# Recognizing PncC with a nanobody

This site on the nicotinamide-nucleotide amidohydrolase PncC posed a mixed chemical problem. Aliphatic side chains lay among glycine-rich loops and charged residues, so a binder had to cover nonpolar surface while satisfying the polar groups beside it. All structures and outcomes described here were computed rather than measured.

Target sequence: MAEKEKVTACLILIGNEILSGRTKDKNLSFLATGLNEIGIQMLEARVIPDIREKIVDTINECRAEFDYVFTTGGIGPTHDDITSECVAEAFGVGMYRDQSIVDLLNSYMKGRGRSEMNEARMRMATFPEGAVLIKNEVSAAPGYKMGNVFVMAGVPRIMQAMFEDAKVHLDGGKKVQARGLVVDLPEGTIAEPLSMIQSRFDGIDIGSYPQMREAGFRVSVVARGTDSEQLDQVIRDLIKSLRDIGGNPVEEDLATAQSQSHVDD

Starting nanobody: EVQLVESGGGLVQPGGSLTLSCAASGSDYIPFYMAWYRQAPGKKRELVAGIYIMGKPKYMDSVKGRFTISRDNAKNSVYLQMNSLRAEDTAVYYCAAEEWYDYSERQYWGQGTLVTVSS

Folding the sequences together gives this model.
């Protein structure tokens, strides 16, 4: 079976919590990383409000444009959680309540006798007709897919569990690889050489990332693409061009450098 | 407001056993995740074991096979069965509970219970 060159994805972050600034999103970086490991490129992320027309239109636009669409948020227990209703509308289908999920929720998430809590659980067991449920080991409420649209929770640990179980439904393309170097020249000085090399390699994206220093210059240059031979040639060309203008480029192990730059507390 | 009360700490000989208990009170909600952390003198607090509402556990490597975490959702309680205790298990053990919100989690802590493993 021929391997598809490029498999693309979009993330739709649904919720005013993100838009208001009350919560920093952690789902984009996790999902983009996880998709890259299986050869799927996250090309776009959108943050939208909990508004029916906006959700429906965005889902329809993205499911037509990308190979996979992921949504987070709006599948919780409250009346503000309207994502599933919007997915059903986008696909032109009705909704159904899954009795096995109702029974599962009742067995693990005992209510305190309040009718609002029971209705909340029923909402989490109600899905678009035709949904393929994607169960996970950490929450009773499952994620699901409709066509190429994967619907997941907004809470990072729940979303991460849902993604791990969703992977069996994903077929990736060629994995994006990266090569890096560091050079002791200002970013403005290296801009033209980088641009010229970029223009010669259609499948490779070259970026520069200057670093704050007390003295001198240090710019990290990263090339990304799926063709290993082209990536190697790009690095050789960069080294030569940067040396020709007086720099001292040194190849960088991106795994080591990325670990140090991503030390999060 | 959720309140967590630990119990079951004490002095035990190496190779012995203890059961830690933690009850959540002051809330009608069942926590999404409950866990035990520990902190030895001069060291950072570390996760020992956690358990999700669905019953899936996770353990730090050094306690796998010796410790068992469980929870009783009806009682909002979490338990840590500690067997084959070693001197290195000596620490203050803290119960934690987490509730989810749309994109975030809120964490609550107990006061801690001391476990001392000594001859």
């Amino acid at each position: 079976m021929a391997e598809k060159e490029k498999v693309t994805a979009c993330l739709i972050l649904i919720g005013n919590e993100i838009l208001s600034g009350r919560t920093k999103d952690k789902n984009l970086s996790f999902l983009a990383t996880g998709l890259n490991e299986i050869g799927i490129q996250m090309l776009e992320a959108r943050v939208i409000p909990d508004i029916r027309e906006k959700i429906v239109d965005t889902i329809n636009e993205c499911r037509a444009e990308f190979d996979y669409v992921f949504t987070t948020g709006g599948i919780g227990p409250t009346h503000d959680d309207i994502t599933s209703e919007c997915v059903a509308e986008a696909f032109g289908v009705g909704m159904y309540r899954d009795q096995s999920i109702v029974d599962l929720l009742n067995s693990y998430m005992k209510g305190r006798g309040r009718s609002e809590m029971n209705e909340a659980r029923m909402r989490m067991a109600t899905f678009p007709e035709g949904a393929v449920l994607i169960k996970n080991e950490v929450s009773a409420a499952p994620g699901y897919k409709m066509g190429n649209v994967f619907v997941m929770a907004g809470v990072p640990r729940i979303m991460q569990a849902m993604f791990e179980d969703a992977k069996v439904h994903l077929d990736g393309g060629k994995k994006v690889q990266a090569r890096g170097l560091v050079v002791d020249l200002p970013e403005g000085t290296i801009a033209e050489p980088l641009s010229m090399i970029q223009s010669r390699f259609d499948g490779i994206d070259i970026g520069s990332y200057p670093q704050m220093r007390e003295a001198g210059f240090r710019v990290s240059v990263v090339a990304r693409g799926t063709d290993s031979e082209q990536l190697d040639q790009v690095i050789r060309d960069l080294i030569k061009s940067l040396r020709d203008i007086g720099g001292n480029p040194v190849e960088e192990d991106l795994a080591t450098a990325q670990s140090q730059s991503h030390v999060d507390d | 407001e959720v309140q967590l009360v630990e119990s079951g700490g004490g002095l035990v000989q190496p190779g012995g056993s203890l059961t830690l208990s933690c009850a959540a009170s002051g809330s009608d909600y069942i926590p999404f995740y409950m866990a035990w952390y520990r902190q030895a003198p001069g060291k950072k607090r570390e996760l020992v074991a956690g358990i999700y509402i669905m019953g899936k556990p996770k353990y730090m490597d050094s306690v796998k096979g010796r410790f068992t975490i469980s929870r009783d959702n009806a009682k909002n309680s979490v338990y840590l069965q500690m067997n084959s205790l070693r001197a290195e298990d000596t620490a203050v053990y803290y119960c934690a509970a987490e509730e989810w919100y749309d994109y975030s989690e809120r964490q609550y802590w107990g006061q801690g219970t001391l476990v001392t493993v000594s001859s």

Numbering is sequential along each chain. Each candidate was compared with the parent sequence, the best design up to that point.

## 1. F32Y

Introducing F32Y into the binder raised its predicted affinity. Both CDR1 rings rested against target I158, and the new hydroxyl had no evident partner. The benefit may have been indirect: binder W100 reached target M124, and binder D102 gained a backbone hydrogen bond with target G154. The edit was kept.

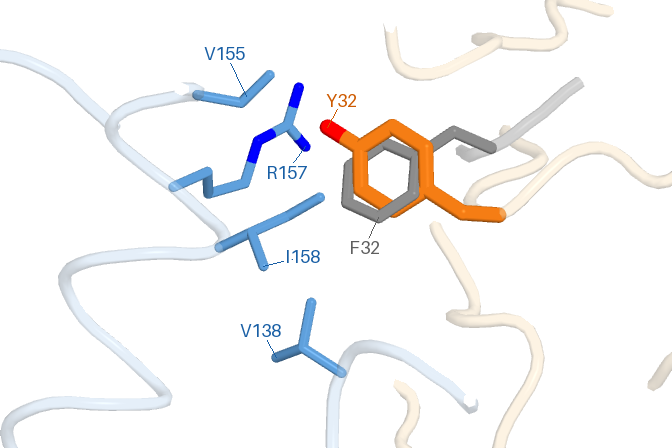
F32Y near target V138, V155, R157 and I158, with the old side chain gray, the new one orange and target residues blue. Throughout, dashed lines are the polar contacts of just the one model drawn; some don't hold up in repeat predictions, and the text doesn't count them.

## 2. K58E, Y101H, D102S and E105D

Versus the parent sequence, the K58E/Y101H/D102S/E105D candidate was predicted to be the stronger binder. In CDR3, D102 had placed a carboxylate near target E17 and D81. Serine instead hydrogen-bonded to E17 and preserved the backbone bond with target V155, plausibly relieving repulsion, although no edit was isolated. Binder D105 gave up the salt bridge to target R157, position 101 remained marginal, and CDR2 position 58 made no lasting contact. All four edits were carried forward.

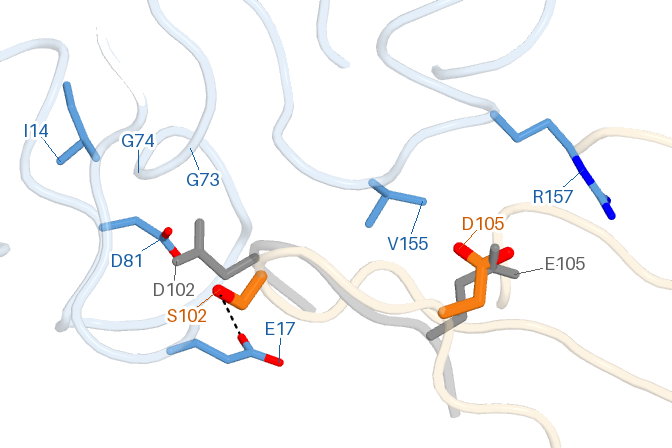
D102S and E105D near target E17, D81, V155 and R157.

## 3. I30M

For the I30M candidate, computed affinity held about steady. CDR1 methionine retained contact with target Y108 but not R112, suggesting some tolerance here. Isoleucine stayed.

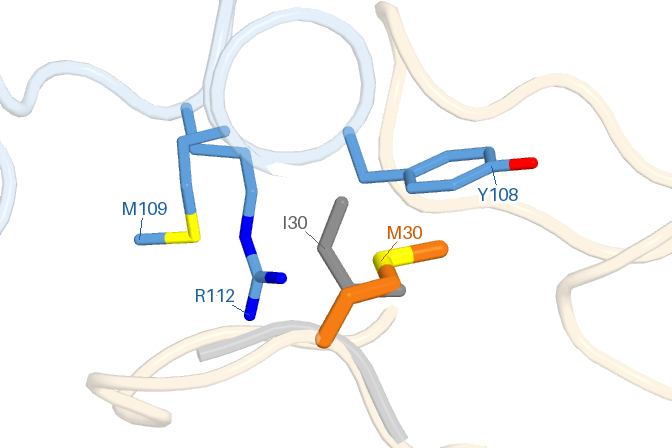
I30M beside target Y108, M109 and R112.

## 4. Y103F

Introducing Y103F decreased the binder's modelled affinity. This CDR3 tyrosine lay among target L13, I14, I18 and G73, hydrogen-bonding to T72 and to the backbone of I14 and T72. Phenylalanine preserved most of the packing but none of those bonds, so the hydroxyl probably mattered. Binder Y32 and I53 also lost contacts, and the edit was dropped.

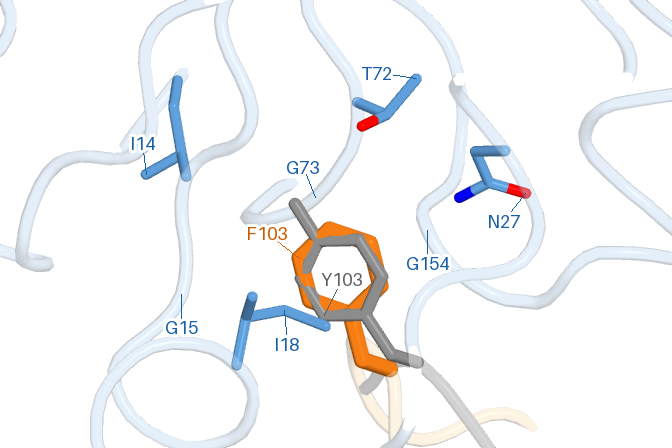
Y103F among target I14, I18, T72 and G73.

## 5. D28Y, Y29V, Y32R and Y103Q

With D28Y, Y29V, Y32R and Y103Q in place, predicted binding was far weaker than for the parent sequence. The edits removed CDR1 rings from target P77, R121, V138 and I158, along with the CDR3 ring beside target I14. Binder D28 had bonded through its backbone to target R121. Lost aromatic packing was a plausible cause, but the candidate could not be placed reliably and was discarded.

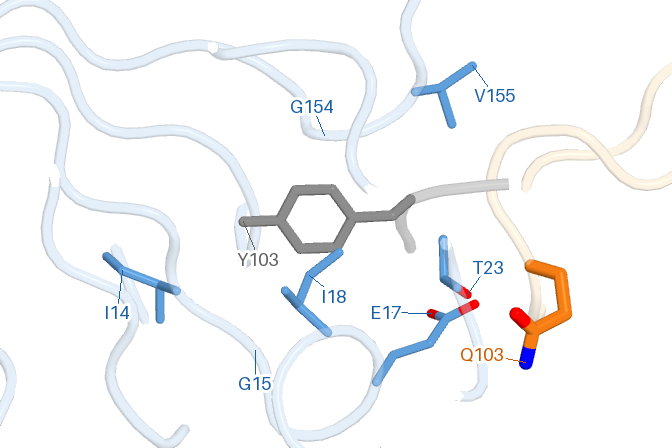
Y103Q laid onto the parent's pose, near target I14, E17, I18 and T23.

## 6. Y32L, Y33E, I53T and S102N

With Y32L, Y33E, I53T and S102N, the binder was expected to hold the target far less firmly. Binder E33 formed a salt bridge with target R157, and N102 added hydrogen bonds to the backbone of target G74 and G154. However, binder L32 lost target V138, and T53 lost target S139. The polar gains may not have repaid the reduced packing and the cost of shedding water. The parent sequence stood.

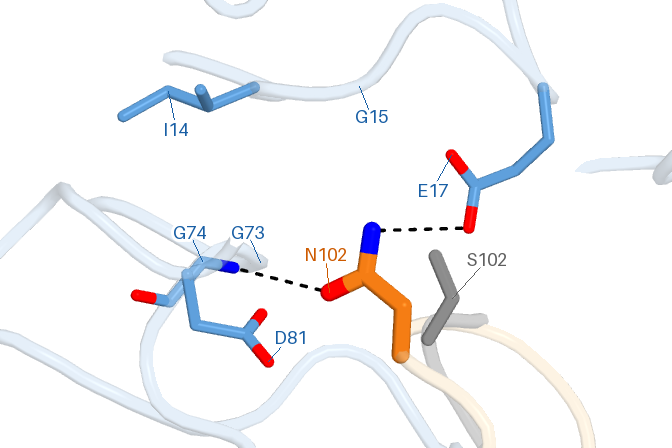
S102N near target E17, G73, G74 and D81.

## 7. K56N and E98I

Introducing K56N and E98I lowered predicted affinity. In CDR2, K56 had lain against target E137, while E98 in CDR3 had paired with target R157. Their neutral replacements only grazed these partners, and binder Y52 and M54 lost packing as well. Either edit could have been responsible, and neither was kept.

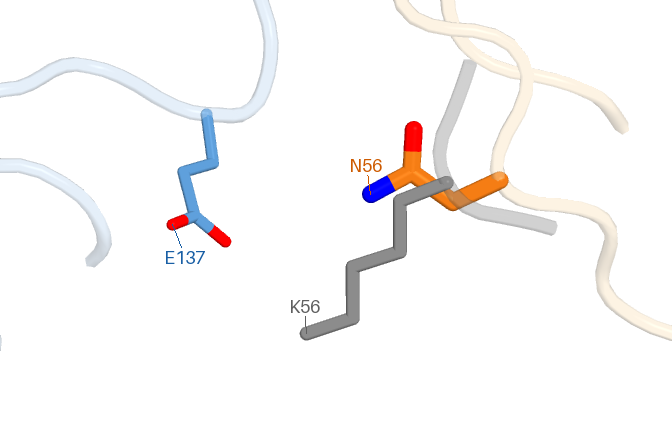
K56N beside target E137.

## 8. S102D and Y103L

The S102D/Y103L candidate was modelled as a weaker binder than the parent sequence. Aspartate returned negative charge to the neighborhood of target E17, D50 and D81 and lost serine's hydrogen bonds. Leucine still touched target I14 and I18 but could not replace tyrosine's polar bonds. Both edits probably contributed, and both were dropped.

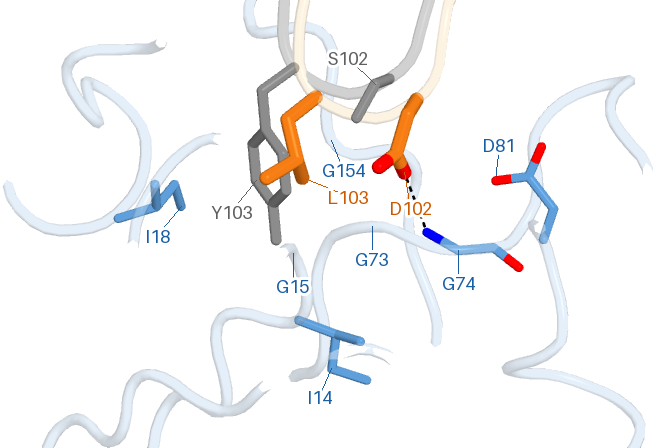
Y103L and S102D near target I14, I18, G74 and D81.

## 9. Y29A and Y52P

For the Y29A/Y52P candidate, computed affinity declined sharply. In CDR1, alanine lost tyrosine's contacts with target P77, R112 and R121. In CDR2, proline kept target V138 but lost R157, and it may have distorted the loop, since binder M54 and K56 no longer lay against target E137. Both tyrosines stayed.

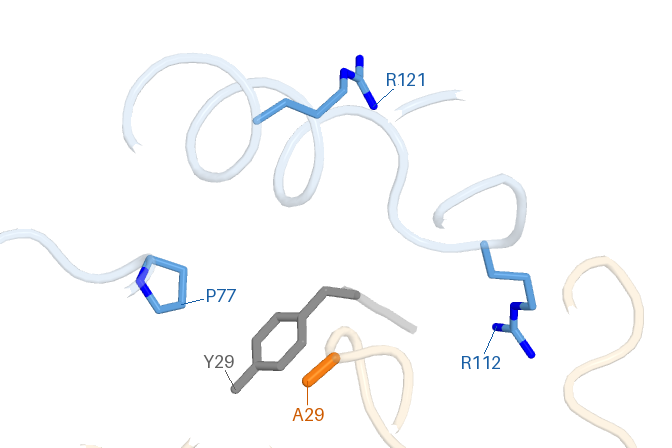
Y29A near target P77, R112 and R121.

## 10. S102K and D105Y

Introducing S102K and D105Y greatly decreased predicted affinity. Binder S102 had bonded to target E17 and V155, whereas D105 had only brushed V155. Lysine might seem suited to acidic surroundings, but its length may have been hard to accommodate. No dependable bound structure emerged to test that idea, and the candidate was set aside.

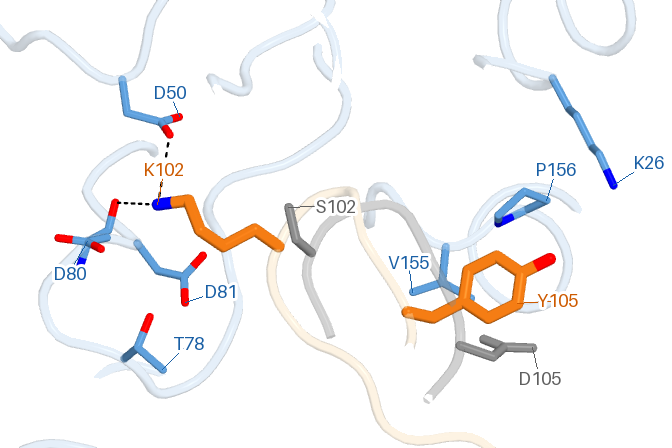
S102K and D105Y with target K26, D50, D80, D81 and P156.

## 11. W100Y

With W100Y in place, modelled binding was much weaker than for the parent sequence. The CDR3 indole had spanned a largely nonpolar patch. Tyrosine retained target G76, A153 and I158 and gained P77, but lost I75, M124, A141 and V155. The smaller ring apparently could not fill the space, and tryptophan was retained.

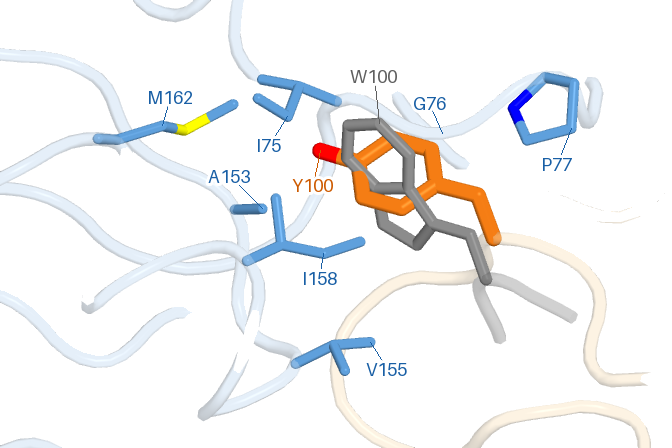
W100Y among target I75, G76, P77, A153, V155 and I158.

## 12. E98T and D105E

With E98T and D105E, the binder was predicted to hold the target about as firmly as before. The salt bridge to target R157 passed from binder position 98 to 105, suggesting that either CDR3 position could supply it. Binder Y32 gained a hydrogen bond to that arginine, while Y32 and W100 shed some packing. The parent sequence was unchanged.

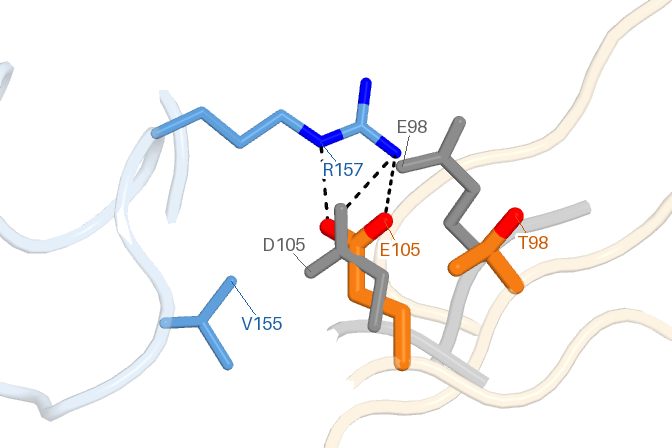
D105E and E98T beside target V155 and R157.

## 13. E98R and E99P

Introducing E98R and E99P raised computed affinity. Binder R98 exchanged a salt bridge with target R157 for packing against it, despite their like charges. Binder Y32 gained contact with target V155 and R157, and binder Y52 hydrogen-bonded to R157. P99 made no lasting contact but may have stiffened CDR3. Their separate contributions remained unknown, and both edits were carried forward.

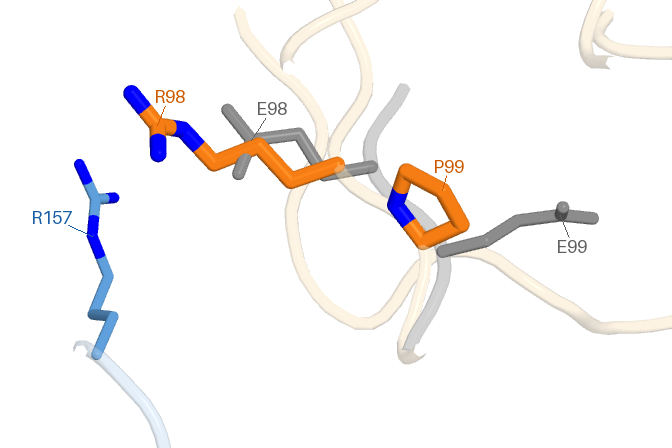
E98R and E99P near target R157.

## 14. D28E and Y32I

Versus the new parent sequence, the D28E/Y32I candidate was predicted to be a far weaker binder. D28 had formed a salt bridge with target R114, and Y32 had covered target V138, V155, R157 and I158. Because glutamate preserved the charge, the missing ring seemed the likelier cause, though the binding geometry was too uncertain to tell. Neither edit was kept.

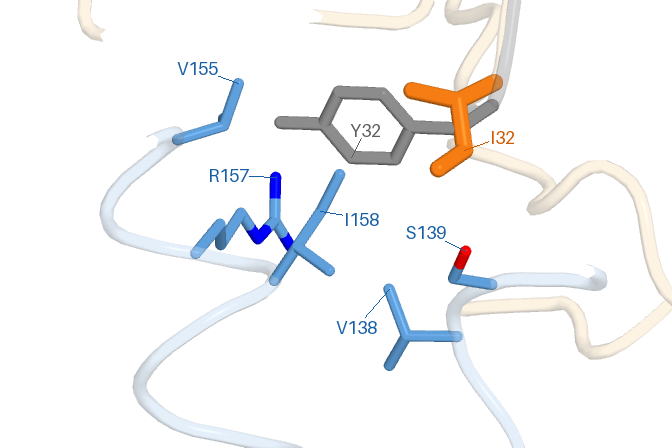
Y32I with target V138, V155, R157 and I158.

## 15. Y29F, M54T, R98S and R106F

For the Y29F/M54T/R98S/R106F candidate, modelled affinity declined. Binder F29 lost tyrosine's packing and hydrogen bond at target P77, and S98 lost target R157. T54 bonded to the backbone of target E137 and reached Y108 and V138, but gave up L104 and A140. Binder position 106 had no persistent partner either way. The loss could not be assigned to one edit, and all were dropped.

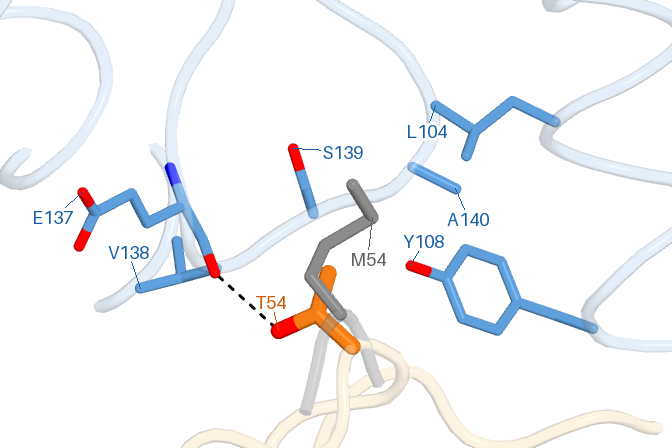
M54T among target L104, Y108, E137 and A140.

## 16. S102Y

Introducing S102Y sharply decreased predicted affinity. Tyrosine kept the backbone bond with target V155, touched G73, G74 and D80, and hydrogen-bonded to D50 instead of E17. These contacts alone did not explain so large a loss, although crowding was a possibility. Serine stayed.

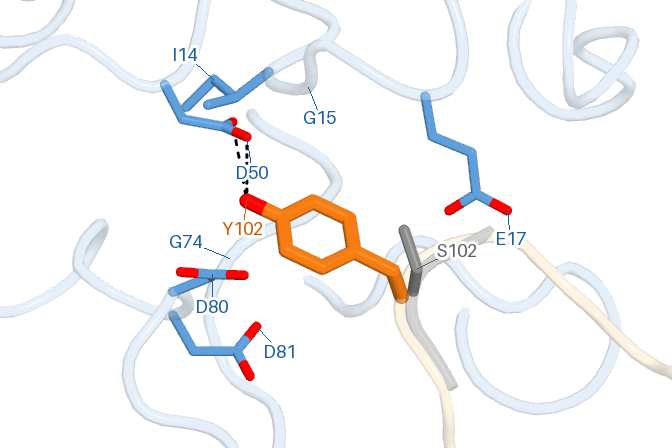
S102Y near target E17, D50, G74 and D80.

## 17. Y32P

With Y32P in place, expected binding was far weaker than for the parent sequence, and no reliable complex was obtained. Proline removed the ring that had covered target V138, V155, R157 and I158, and may also have bent CDR1. The edit was discarded.

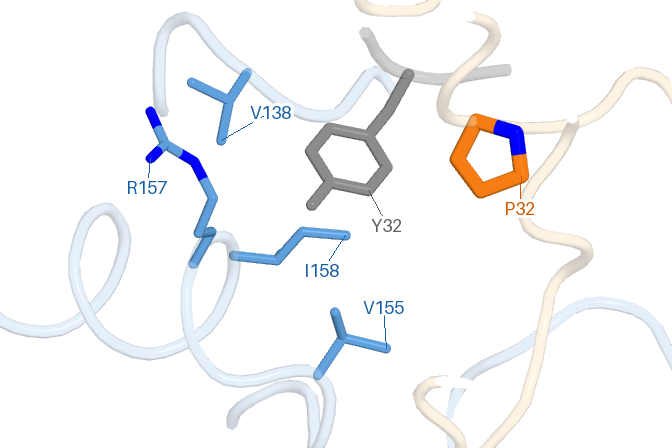
Y32P with target V138, V155, R157 and I158.

## The resulting design

Candidate 13 was the best overall, with predicted binding far stronger than at the start and a confidently modelled interface. It carried F32Y, K58E, E98R, E99P, Y101H, D102S and E105D.

Final sequence: EVQLVESGGGLVQPGGSLTLSCAASGSDYIPYYMAWYRQAPGKKRELVAGIYIMGKPEYMDSVKGRFTISRDNAKNSVYLQMNSLRAEDTAVYYCAARPWHSYSDRQYWGQGTLVTVSS

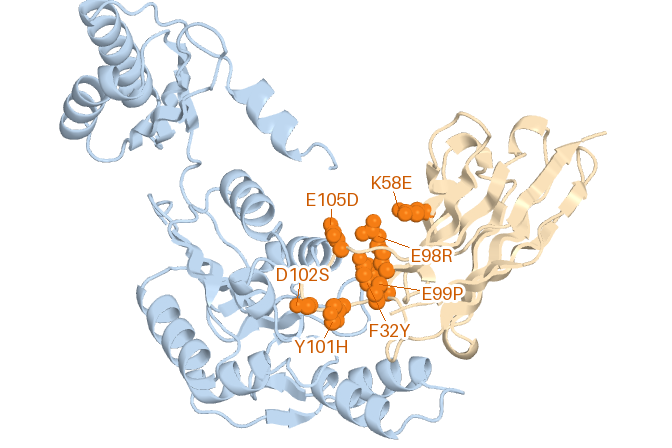
The final complex, with the target pale blue, the binder pale orange and side chains that differ from the start as orange spheres.

The predictions favored a binder anchored by CDR3: a broad tryptophan at 100 for the nonpolar patch, a small neutral serine at 102 beside target E17, and a tyrosine at 103 whose hydroxyl reached the target backbone. In CDR1 they favored tyrosine at 32. Support for binder Y29, Y52, M54 and the R98/P99 pair came only from combined edits.

They disfavored shrinking the aromatic anchors, placing proline at 32, and adding bulk or, probably, charge at 102. A salt bridge to target R157 appeared dispensable, and extra polar contacts did not by themselves ensure stronger predicted binding.